# A helical minibinder against the endoribonuclease YbeY

The starting design is an 82-residue minibinder that rests its first two helices on YbeY from *Halonatronomonas betaini*.

Target sequence: MLNNLIDDERLDSNLLADLKELADNLLLDKSINDAEISITFVGNSKIKELNKTYRDKDEVTDVLSFPIDEELLGEVIISLPRALEQAKDYGHSLRREVGFLMVHGLLHILGYNHKSDADKAEMRKAEEELLEDHGFTR

Starting binder: RFRFRFIELMAKAKRSGASEEDIELALRYFRLFIRALRRGRFEEARRVIDEMHRELRERFSEEMTEEFLEFFEEMYASYKNQ

Modelled complex:
């Protein structure tokens, strides 16, 4: 399920459909068949409020992930304004950036959240493979 | 959309002084509740609402307890009418 709580035409219906397909393919790749993922796009002030409340960080962030359980998995919350800024800074499309942030948040919910350099490399490899395989290239 | 709204409700409770332990309790009730609803177990879901209400009344302010109750009741009605 994708929710757009920020009224921005750059998250058009084609992009939202592509993101839904990417999320569905992630679940399929992980053999998860009977689960619901929820992704919500918000503005900077909303995500800053949540980041302060849940992480004690009074700053804007690009994505927050909230695991719930095995069947629901959780909620991924993405700041569209921050994603737009990062896409510009990194020199790639908004499509690539929101796809990356969504996959990143989903992998955290699924347990790819380890602090070692090896864990980070494993996570980045999984992210890159999924994005490339489904047309979310740099 | 109920997942995001529940996250916001927990954030409001946390900003209103709820402890991490009390927030975790509310999350445990949400998990039991939505699982019962998804399986069509509406009598079980009703029991979860009643138990949550009794527990949260002892931990949250009256206002926060009522907000959680109203949220669970809204979600119950939504699933039952599907």
């Amino acid at each position: 399920m994708l929710n757009n709580l920020i009224d921005d035409e750059r998250l058009d219906s084609n992009l939202l459909a592509d993101l839904k397909e990417l999320a569905d393919n992630l679940l399929l790749d992980k053999s998860i068949n009977d689960a619901e993922i929820s992704i919500t796009f918000v503005g900077n002030s909303k995500i800053k409020e949540l980041n302060k409340t849940y992480r004690d960080k009074d700053e804007v962030t690009d994505v927050l992930s909230f695991p719930i359980d095995e069947e629901l998995l959780g909620e991924v919350i993405i700041s569209l304004p921050r994603a737009l800024e990062q896409a510009k800074d990194y020199g790639h499309s908004l499509r690539r950036e929101v796809g990356f942030l969504m996959v990143h948040g989903l992998l955290h919910i699924l347990g790819y959240n380890h602090k070692s350099d090896a864990d980070k490399a494993e996570m980045r490899k999984a992210e890159e493979e999924l994005l490339e395989d489904h047309g979310f290239t740099r | 959309r109920f997942r995001f709204r529940f996250i916001e409700l927990m954030a409001k409770a946390k900003r209103s002084g709820a402890s991490e332990e009390d927030i975790e309790l509310a999350l445990r009730y949400f998990r039991l509740f939505i699982r019962a609803l998804r399986r069509g177990r509406f009598e079980e879901a009703r029991r979860v609402i009643d138990e949550m209400h009794r527990e949260l009344r002892e931990r949250f302010s009256e206002e926060m307890t009522e907000e959680f109750l109203e949220f669970f009741e809204e979600m119950y009605a939504s699933y039952k009418n599907q």

Helix 1 lies across the target's strand residues Thr40, Val42, Phe66 and Ile77 and meets the helix running from Lys46 to Tyr54. Helix 2 faces the target's loop from Ile68 to Leu72, where its arginines pair with Asp69 and Glu71.

All structures and binding outcomes here are predictions, with no affinity measurements behind them. Each trial mutates the parent sequence, meaning the best design so far, and is compared with it.

## Trial 1: Aspartate in place of Ile34

Ile34, on binder helix 2, packs against the target's Leu72. With aspartate here, the predicted call is reduced binding. The model cannot place the variant reliably, but a carboxylate is plausibly a poor partner for leucine, especially on an acidic loop.

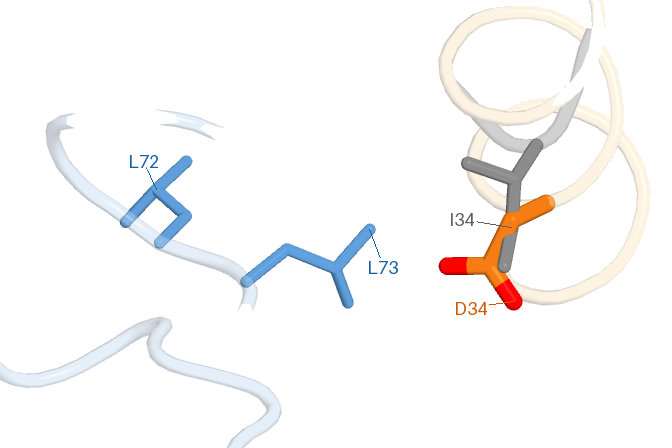
Aspartate in place of Ile34 near Leu72 and Leu73, with the old side chain gray, the new one orange and target residues blue. Dashes in these pictures mark polar contacts in a single prediction; the text counts only contacts that most of the models share.

## Trial 2: Valine in place of Ile34

Valine offers the target's Leu72 a branched hydrophobic side chain one carbon smaller than Ile34. The computed call is worse, again with an uncertain pose. Both replacements are shorter than isoleucine, so reach may matter as well as hydrophobicity.

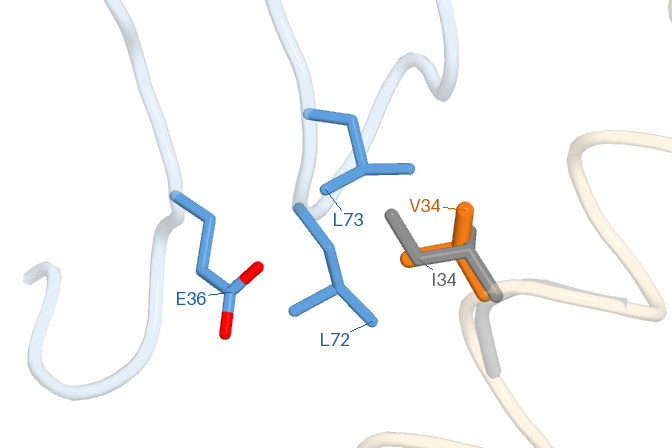
Valine in place of Ile34, beside the target's Glu36, Leu72 and Leu73.

## Trial 3: Valines in place of Arg3 and Phe4

On helix 1, Arg3 forms a salt bridge with the target's Glu36, hydrogen-bonds to the backbone of Glu36 and Leu72, and lies against Ser38 and Ile68. Its neighbor Phe4 covers the target's Leu5, Thr40, Val42, Lys46 and Ile77.

The expected effect is much weaker binding, and no dependable complex emerges. Valine probably cannot fill the ring's place, and it is a poor helix former, but the two mutations cannot be judged separately.

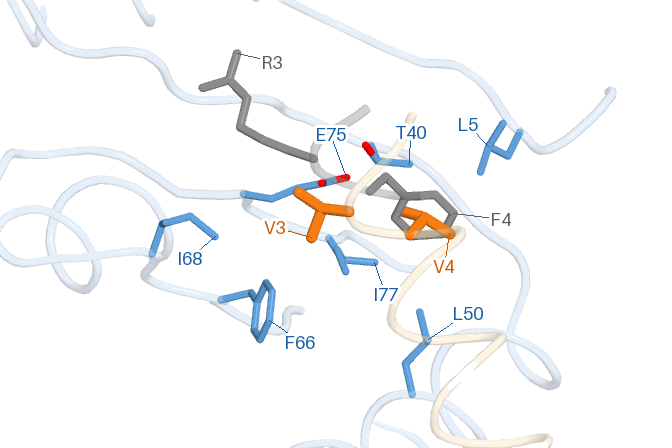
Valines in place of Arg3 and Phe4, with target residues including Leu5, Thr40, Ile68 and Ile77.

## Trial 4: Serine in place of Met10

Met10, on helix 1, only grazes the target's Tyr54. Serine here is predicted to reduce binding sharply, leaving the binder's position unresolved. So slight a contact does not explain this; methionine may instead support the binder's own fold.

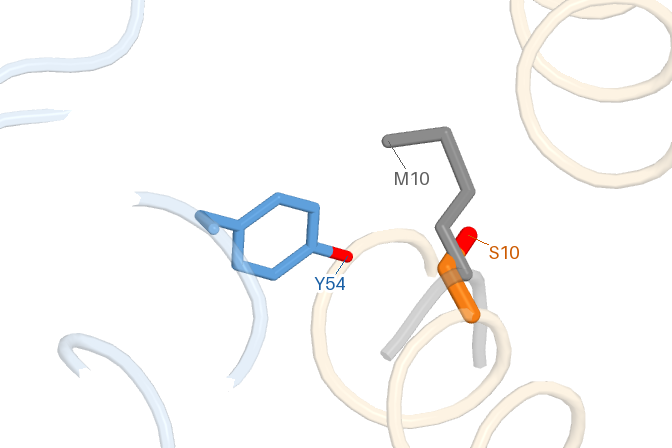
Serine in place of Met10, near the target's Tyr54.

## Trial 5: Glutamate in place of Arg15

Arg15, on helix 1, makes a salt bridge with the target's Glu49. For glutamate, the computed verdict is far worse. There is no reliable pose to inspect, but reversing the charge presumably turns an attraction into a repulsion.

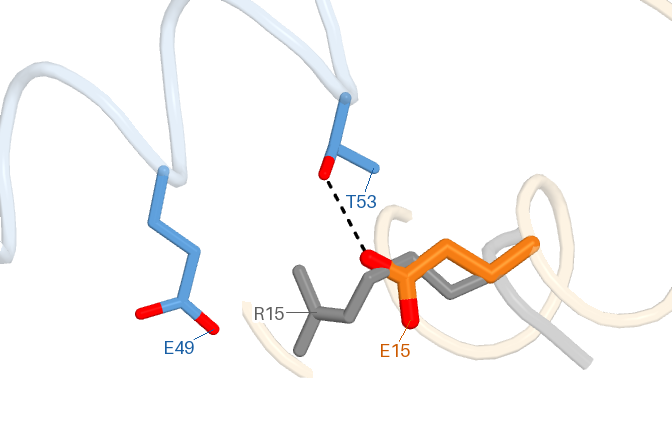
Glutamate in place of Arg15, with the target's Glu49 and Thr53.

## Trial 6: Leucine in place of Glu8

Glu8, on helix 1, pairs with the target's Lys46. The predicted effect of leucine is that binding gets stronger, and this variant becomes the parent sequence.

Leu8 packs against the target's Leu50. The salt bridge goes, as does the packing of binder Phe4 on Lys46 and of binder Arg31 on Ile68. Covering a hydrophobic side chain is probably worth more here than an ion pair that competes with water.

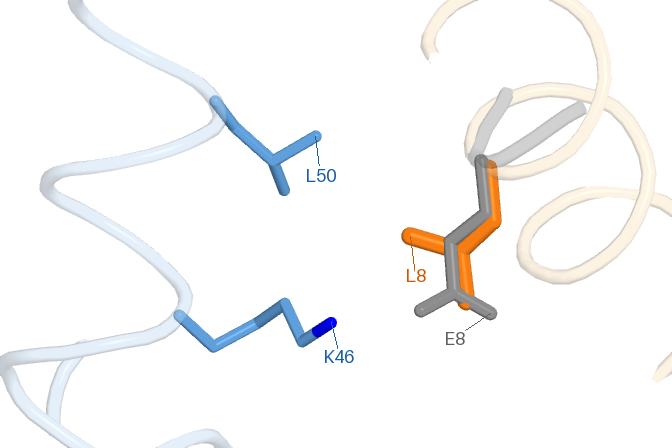
Leucine in place of Glu8, with the target's Lys46 and Leu50.

## Trial 7: Phenylalanine in place of Arg31

Arg31, on helix 2, hydrogen-bonds to the backbone of the target's Ile68. In the model, phenylalanine greatly reduces binding, and the docking becomes uncertain. The ring cannot donate that bond, and it also removes a positive charge beside an acidic loop.

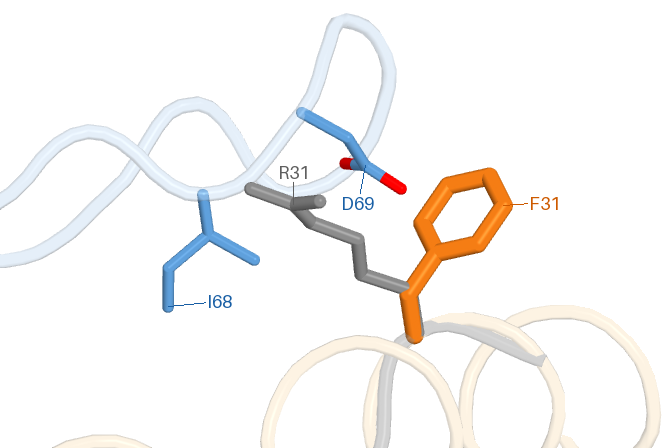
Phenylalanine in place of Arg31, laid onto the parent's pose by the target's Ile68 and Asp69.

## Trial 8: Tyrosine in place of Phe4, serine in place of Lys14

Phe4 now sits on the target's Leu5, Thr40, Val42 and Ile77, while Lys14, further along helix 1, leans on the target's Thr53. The predicted call for the pair is far worse, without a trustworthy pose. Serine may give up both packing and helix stability, and tyrosine brings a hydroxyl to a mostly nonpolar patch; this trial cannot say which matters.

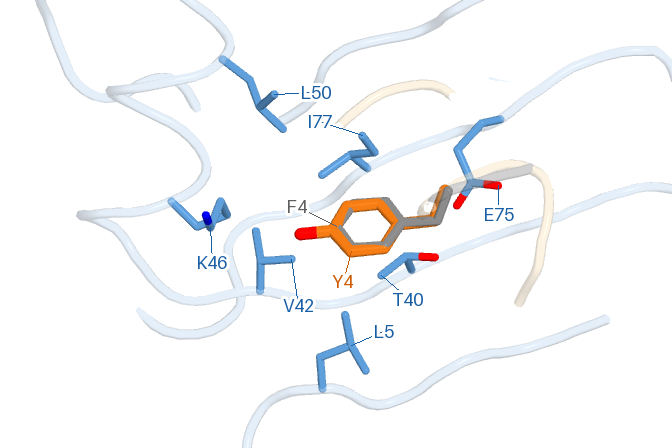
Tyrosine in place of Phe4, with target residues including Leu5, Thr40, Val42 and Ile77.

## Trial 9: Lysine in place of Arg3, glutamate in place of Arg38

Arg3 retains its starting contacts, including the salt bridge to the target's Glu36. Arg38, on helix 2, now pairs with that same glutamate and packs against the target's Leu72. Binding is expected to get much weaker.

Lys3 keeps the salt bridge and the Ile68 contact, but loses Ser38 and both backbone hydrogen bonds. Glu38 sits close to the like-charged Glu36. Elsewhere, binder Ile34 leaves Leu72 and binder Arg31 regains its packing on Ile68. Repulsion is a reasonable suspect, though neither mutation is isolated.

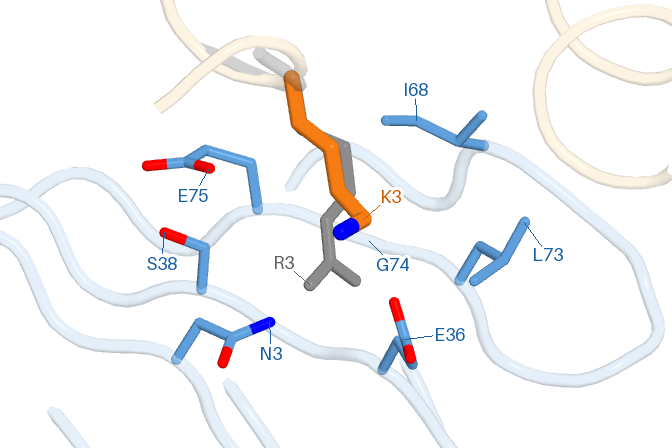
Lysine in place of Arg3, with target residues including Glu36, Ser38 and Ile68.

## Trial 10: Isoleucine in place of Ala11

Ala11 nestles against the target's Thr53 and Tyr54, and its backbone hydrogen-bonds to that tyrosine. Isoleucine is predicted to cut binding severely, and the complex is poorly defined. The helices approach closely here, so a branched side chain probably pushes them apart.

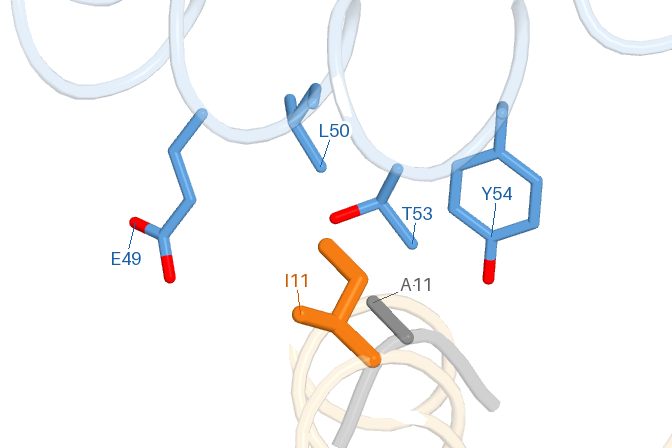
Isoleucine in place of Ala11, facing the target's Glu49, Leu50, Thr53 and Tyr54.

## Trial 11: Phenylalanine in place of Arg31, tyrosine in place of Arg35

Arg31 bonds to the backbone of the target's Ile68, and Arg35, a helical turn along, lies against the target's Asp69 in a salt bridge. The computed call is far worse, with no settled placement. Neutral rings seem ill suited to this acidic loop, but Phe31 alone already carries a large predicted penalty, so the tyrosine's share is unknown.

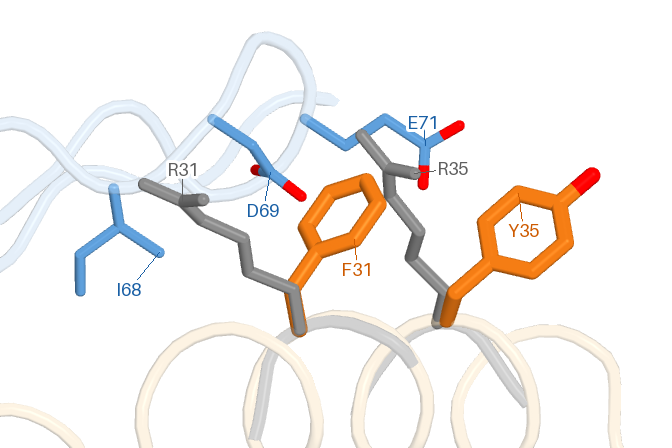
Phenylalanine in place of Arg31 and tyrosine in place of Arg35, laid onto the parent's pose by the target's Ile68, Asp69 and Glu71.

## Trial 12: Tyrosine in place of Phe4, lysine in place of Glu58

Phe4 covers the target's Leu5, Thr40, Val42 and Ile77, whereas Glu58, on binder helix 3, has no persistent contact with the target. Predicted binding gets stronger, and both mutations pass into the parent sequence.

Tyr4 keeps the same partners, Lys58 stays clear of the interface, and binder Arg3 gains packing on the target's Leu72. These contacts do not clearly explain the gain or assign it to either mutation; added positive charge may suit the acidic target. Since tyrosine is tolerated here, Ser14 becomes the likelier cause of the drop in trial 8.

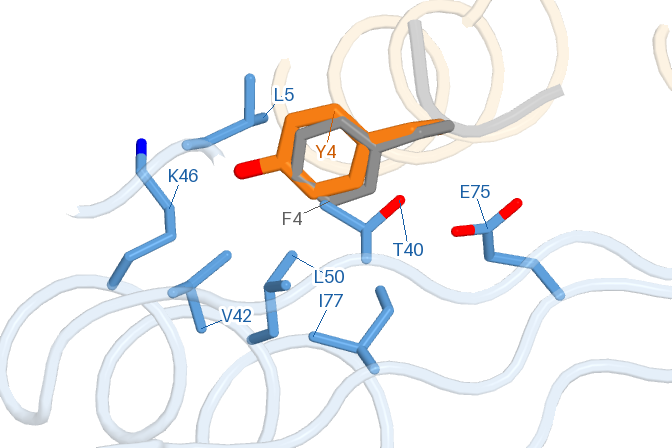
Tyrosine in place of Phe4, over the target's Leu5, Thr40, Val42 and Ile77.

## Trial 13: Alanine in place of Arg3

Arg3 has its salt bridge to the target's Glu36, its bonds to the Glu36 and Leu72 backbone, and packing on Glu36, Ser38, Ile68 and Leu72. Alanine is predicted to enhance binding, and is carried forward.

Ala3 merely brushes the target's Ser38, Ile68, Leu72 and Glu75. However, the backbone of binder Tyr4 now hydrogen-bonds to Glu75, and binder Arg38 bonds to the backbone of the target's Asp34. A small, helix-favoring residue may let the binder settle more comfortably. Arginine is evidently dispensable, which casts more suspicion on Val4 and Glu38 in the earlier pairs without clearing Val3 or Lys3.

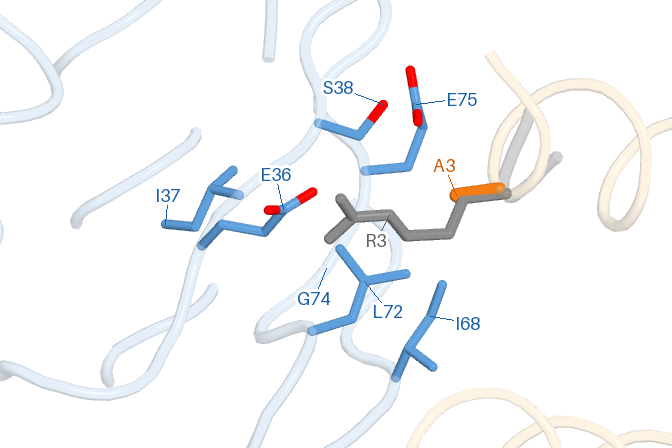
Alanine in place of Arg3, with target residues including Glu36, Ser38, Ile68, Leu72 and Glu75.

## Trial 14: Histidine in place of Tyr4, phenylalanine in place of Leu27

Tyr4 spans the target's Leu5, Thr40, Val42 and Ile77, with its backbone bonded to Glu75. Leu27, on helix 2, makes only glancing contact with the target's Ile68. The modelled outcome is far worse.

His4 keeps Leu5 and Thr40 and hydrogen-bonds to Glu75, but loses Val42 and Ile77. Phe27 still only skims Ile68. Binder Ile7 stops packing on Glu75, while binder Arg38 gains a salt bridge to the target's Asp34. Lost hydrophobic coverage is the likeliest explanation, though Phe27 may contribute.

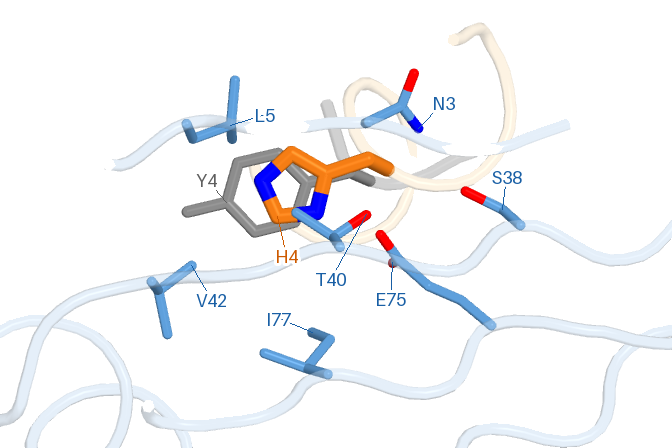
Histidine in place of Tyr4, with target residues including Leu5, Thr40, Val42, Glu75 and Ile77.

## Trial 15: Aspartate in place of Tyr4

This mutation exchanges the ring on the target's Leu5, Thr40, Val42 and Ile77 for a short acid. The expected effect is much weaker binding, and the model finds no convincing arrangement. Aspartate would leave the patch uncovered and put negative charge near the target's Glu75.

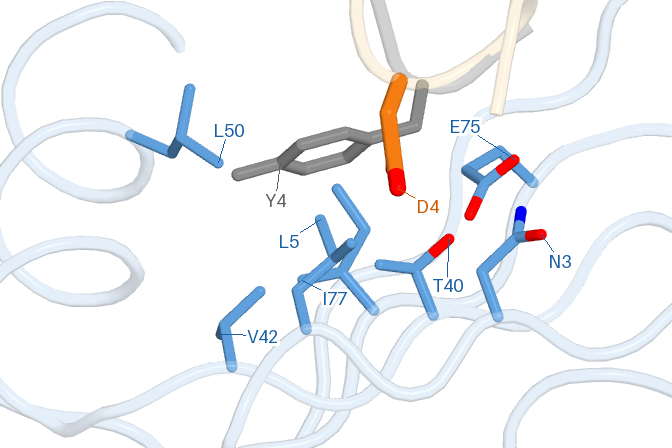
Aspartate in place of Tyr4, laid onto the parent's pose with target residues including Leu5, Val42, Glu75 and Ile77.

## Trial 16: Leucine in place of Ile7, histidine in place of Arg35

Ile7, on helix 1, packs against the target's Tyr54, Phe66 and Glu75, with a hydrogen bond from its backbone to Tyr54. Arg35 pairs with the target's Asp69. The predicted call is greatly reduced binding.

Leu7 keeps the hydrogen bond and contacts with Phe66 and Glu75, but no longer packs on Tyr54. His35, shorter and mostly neutral, loses Asp69 and just reaches the target's Glu71. Either loss could be responsible.

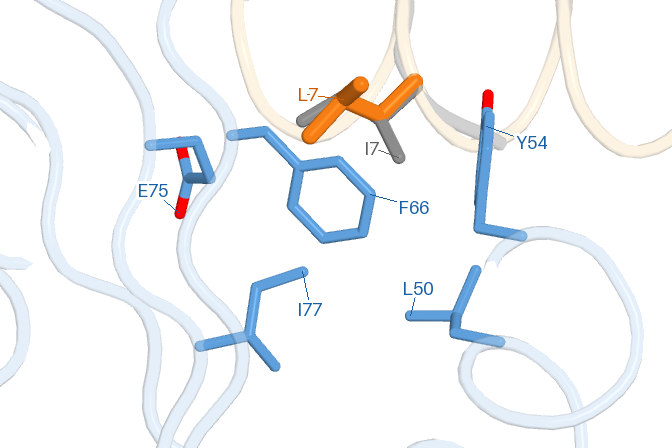
Leucine in place of Ile7, with target residues including Tyr54, Phe66 and Glu75.

## The best design

The best design comes from trial 13 and carries Ala3, Tyr4, Leu8 and Lys58. It is predicted to bind far better than the start, and its interface is modelled with confidence.

Final binder: RFAYRFILLMAKAKRSGASEEDIELALRYFRLFIRALRRGRFEEARRVIDEMHRELRKRFSEEMTEEFLEFFEEMYASYKNQ

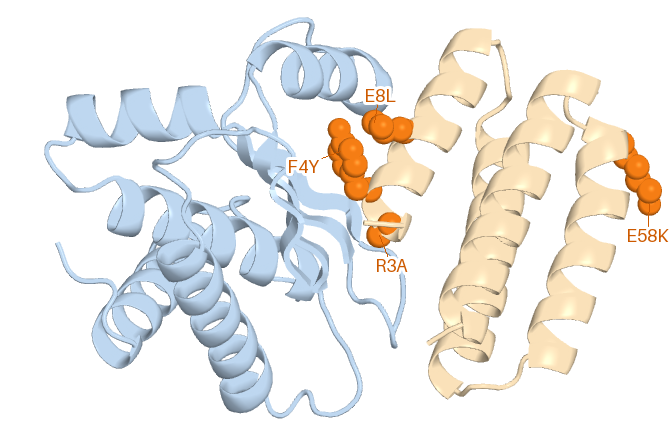
The final complex, with the target pale blue, the binder pale orange and side chains that differ from the start as orange spheres.

## What this target wants from a binder

On helix 1, the predictions favor a hydrophobic face with the right shape. Binder position 4 suits phenylalanine or tyrosine, covering the target's Leu5, Thr40, Val42 and Ile77. Ile7 meets the target's Tyr54 and Phe66, and leucine at position 8 covers the target's Leu50. Alanine suits positions 3 and 11. Met10 is worth keeping, as probably is Lys14, and Arg15 supplies a positive partner for the target's Glu49.

On helix 2, they favor isoleucine at position 34 and long, basic side chains along the target's acidic loops. Binder Arg31 bonds to the Ile68 backbone, Arg35 pairs with Asp69, Arg38 with Glu36 and Glu71, and Arg39 with Glu71. Of these arginines, only Arg31 is tested alone, and Arg39 is never varied.

The predictions argue against small or charged residues at position 4, bulk at position 11, shorter side chains at position 34, a ring in place of Arg31, and acids facing the target's carboxylates.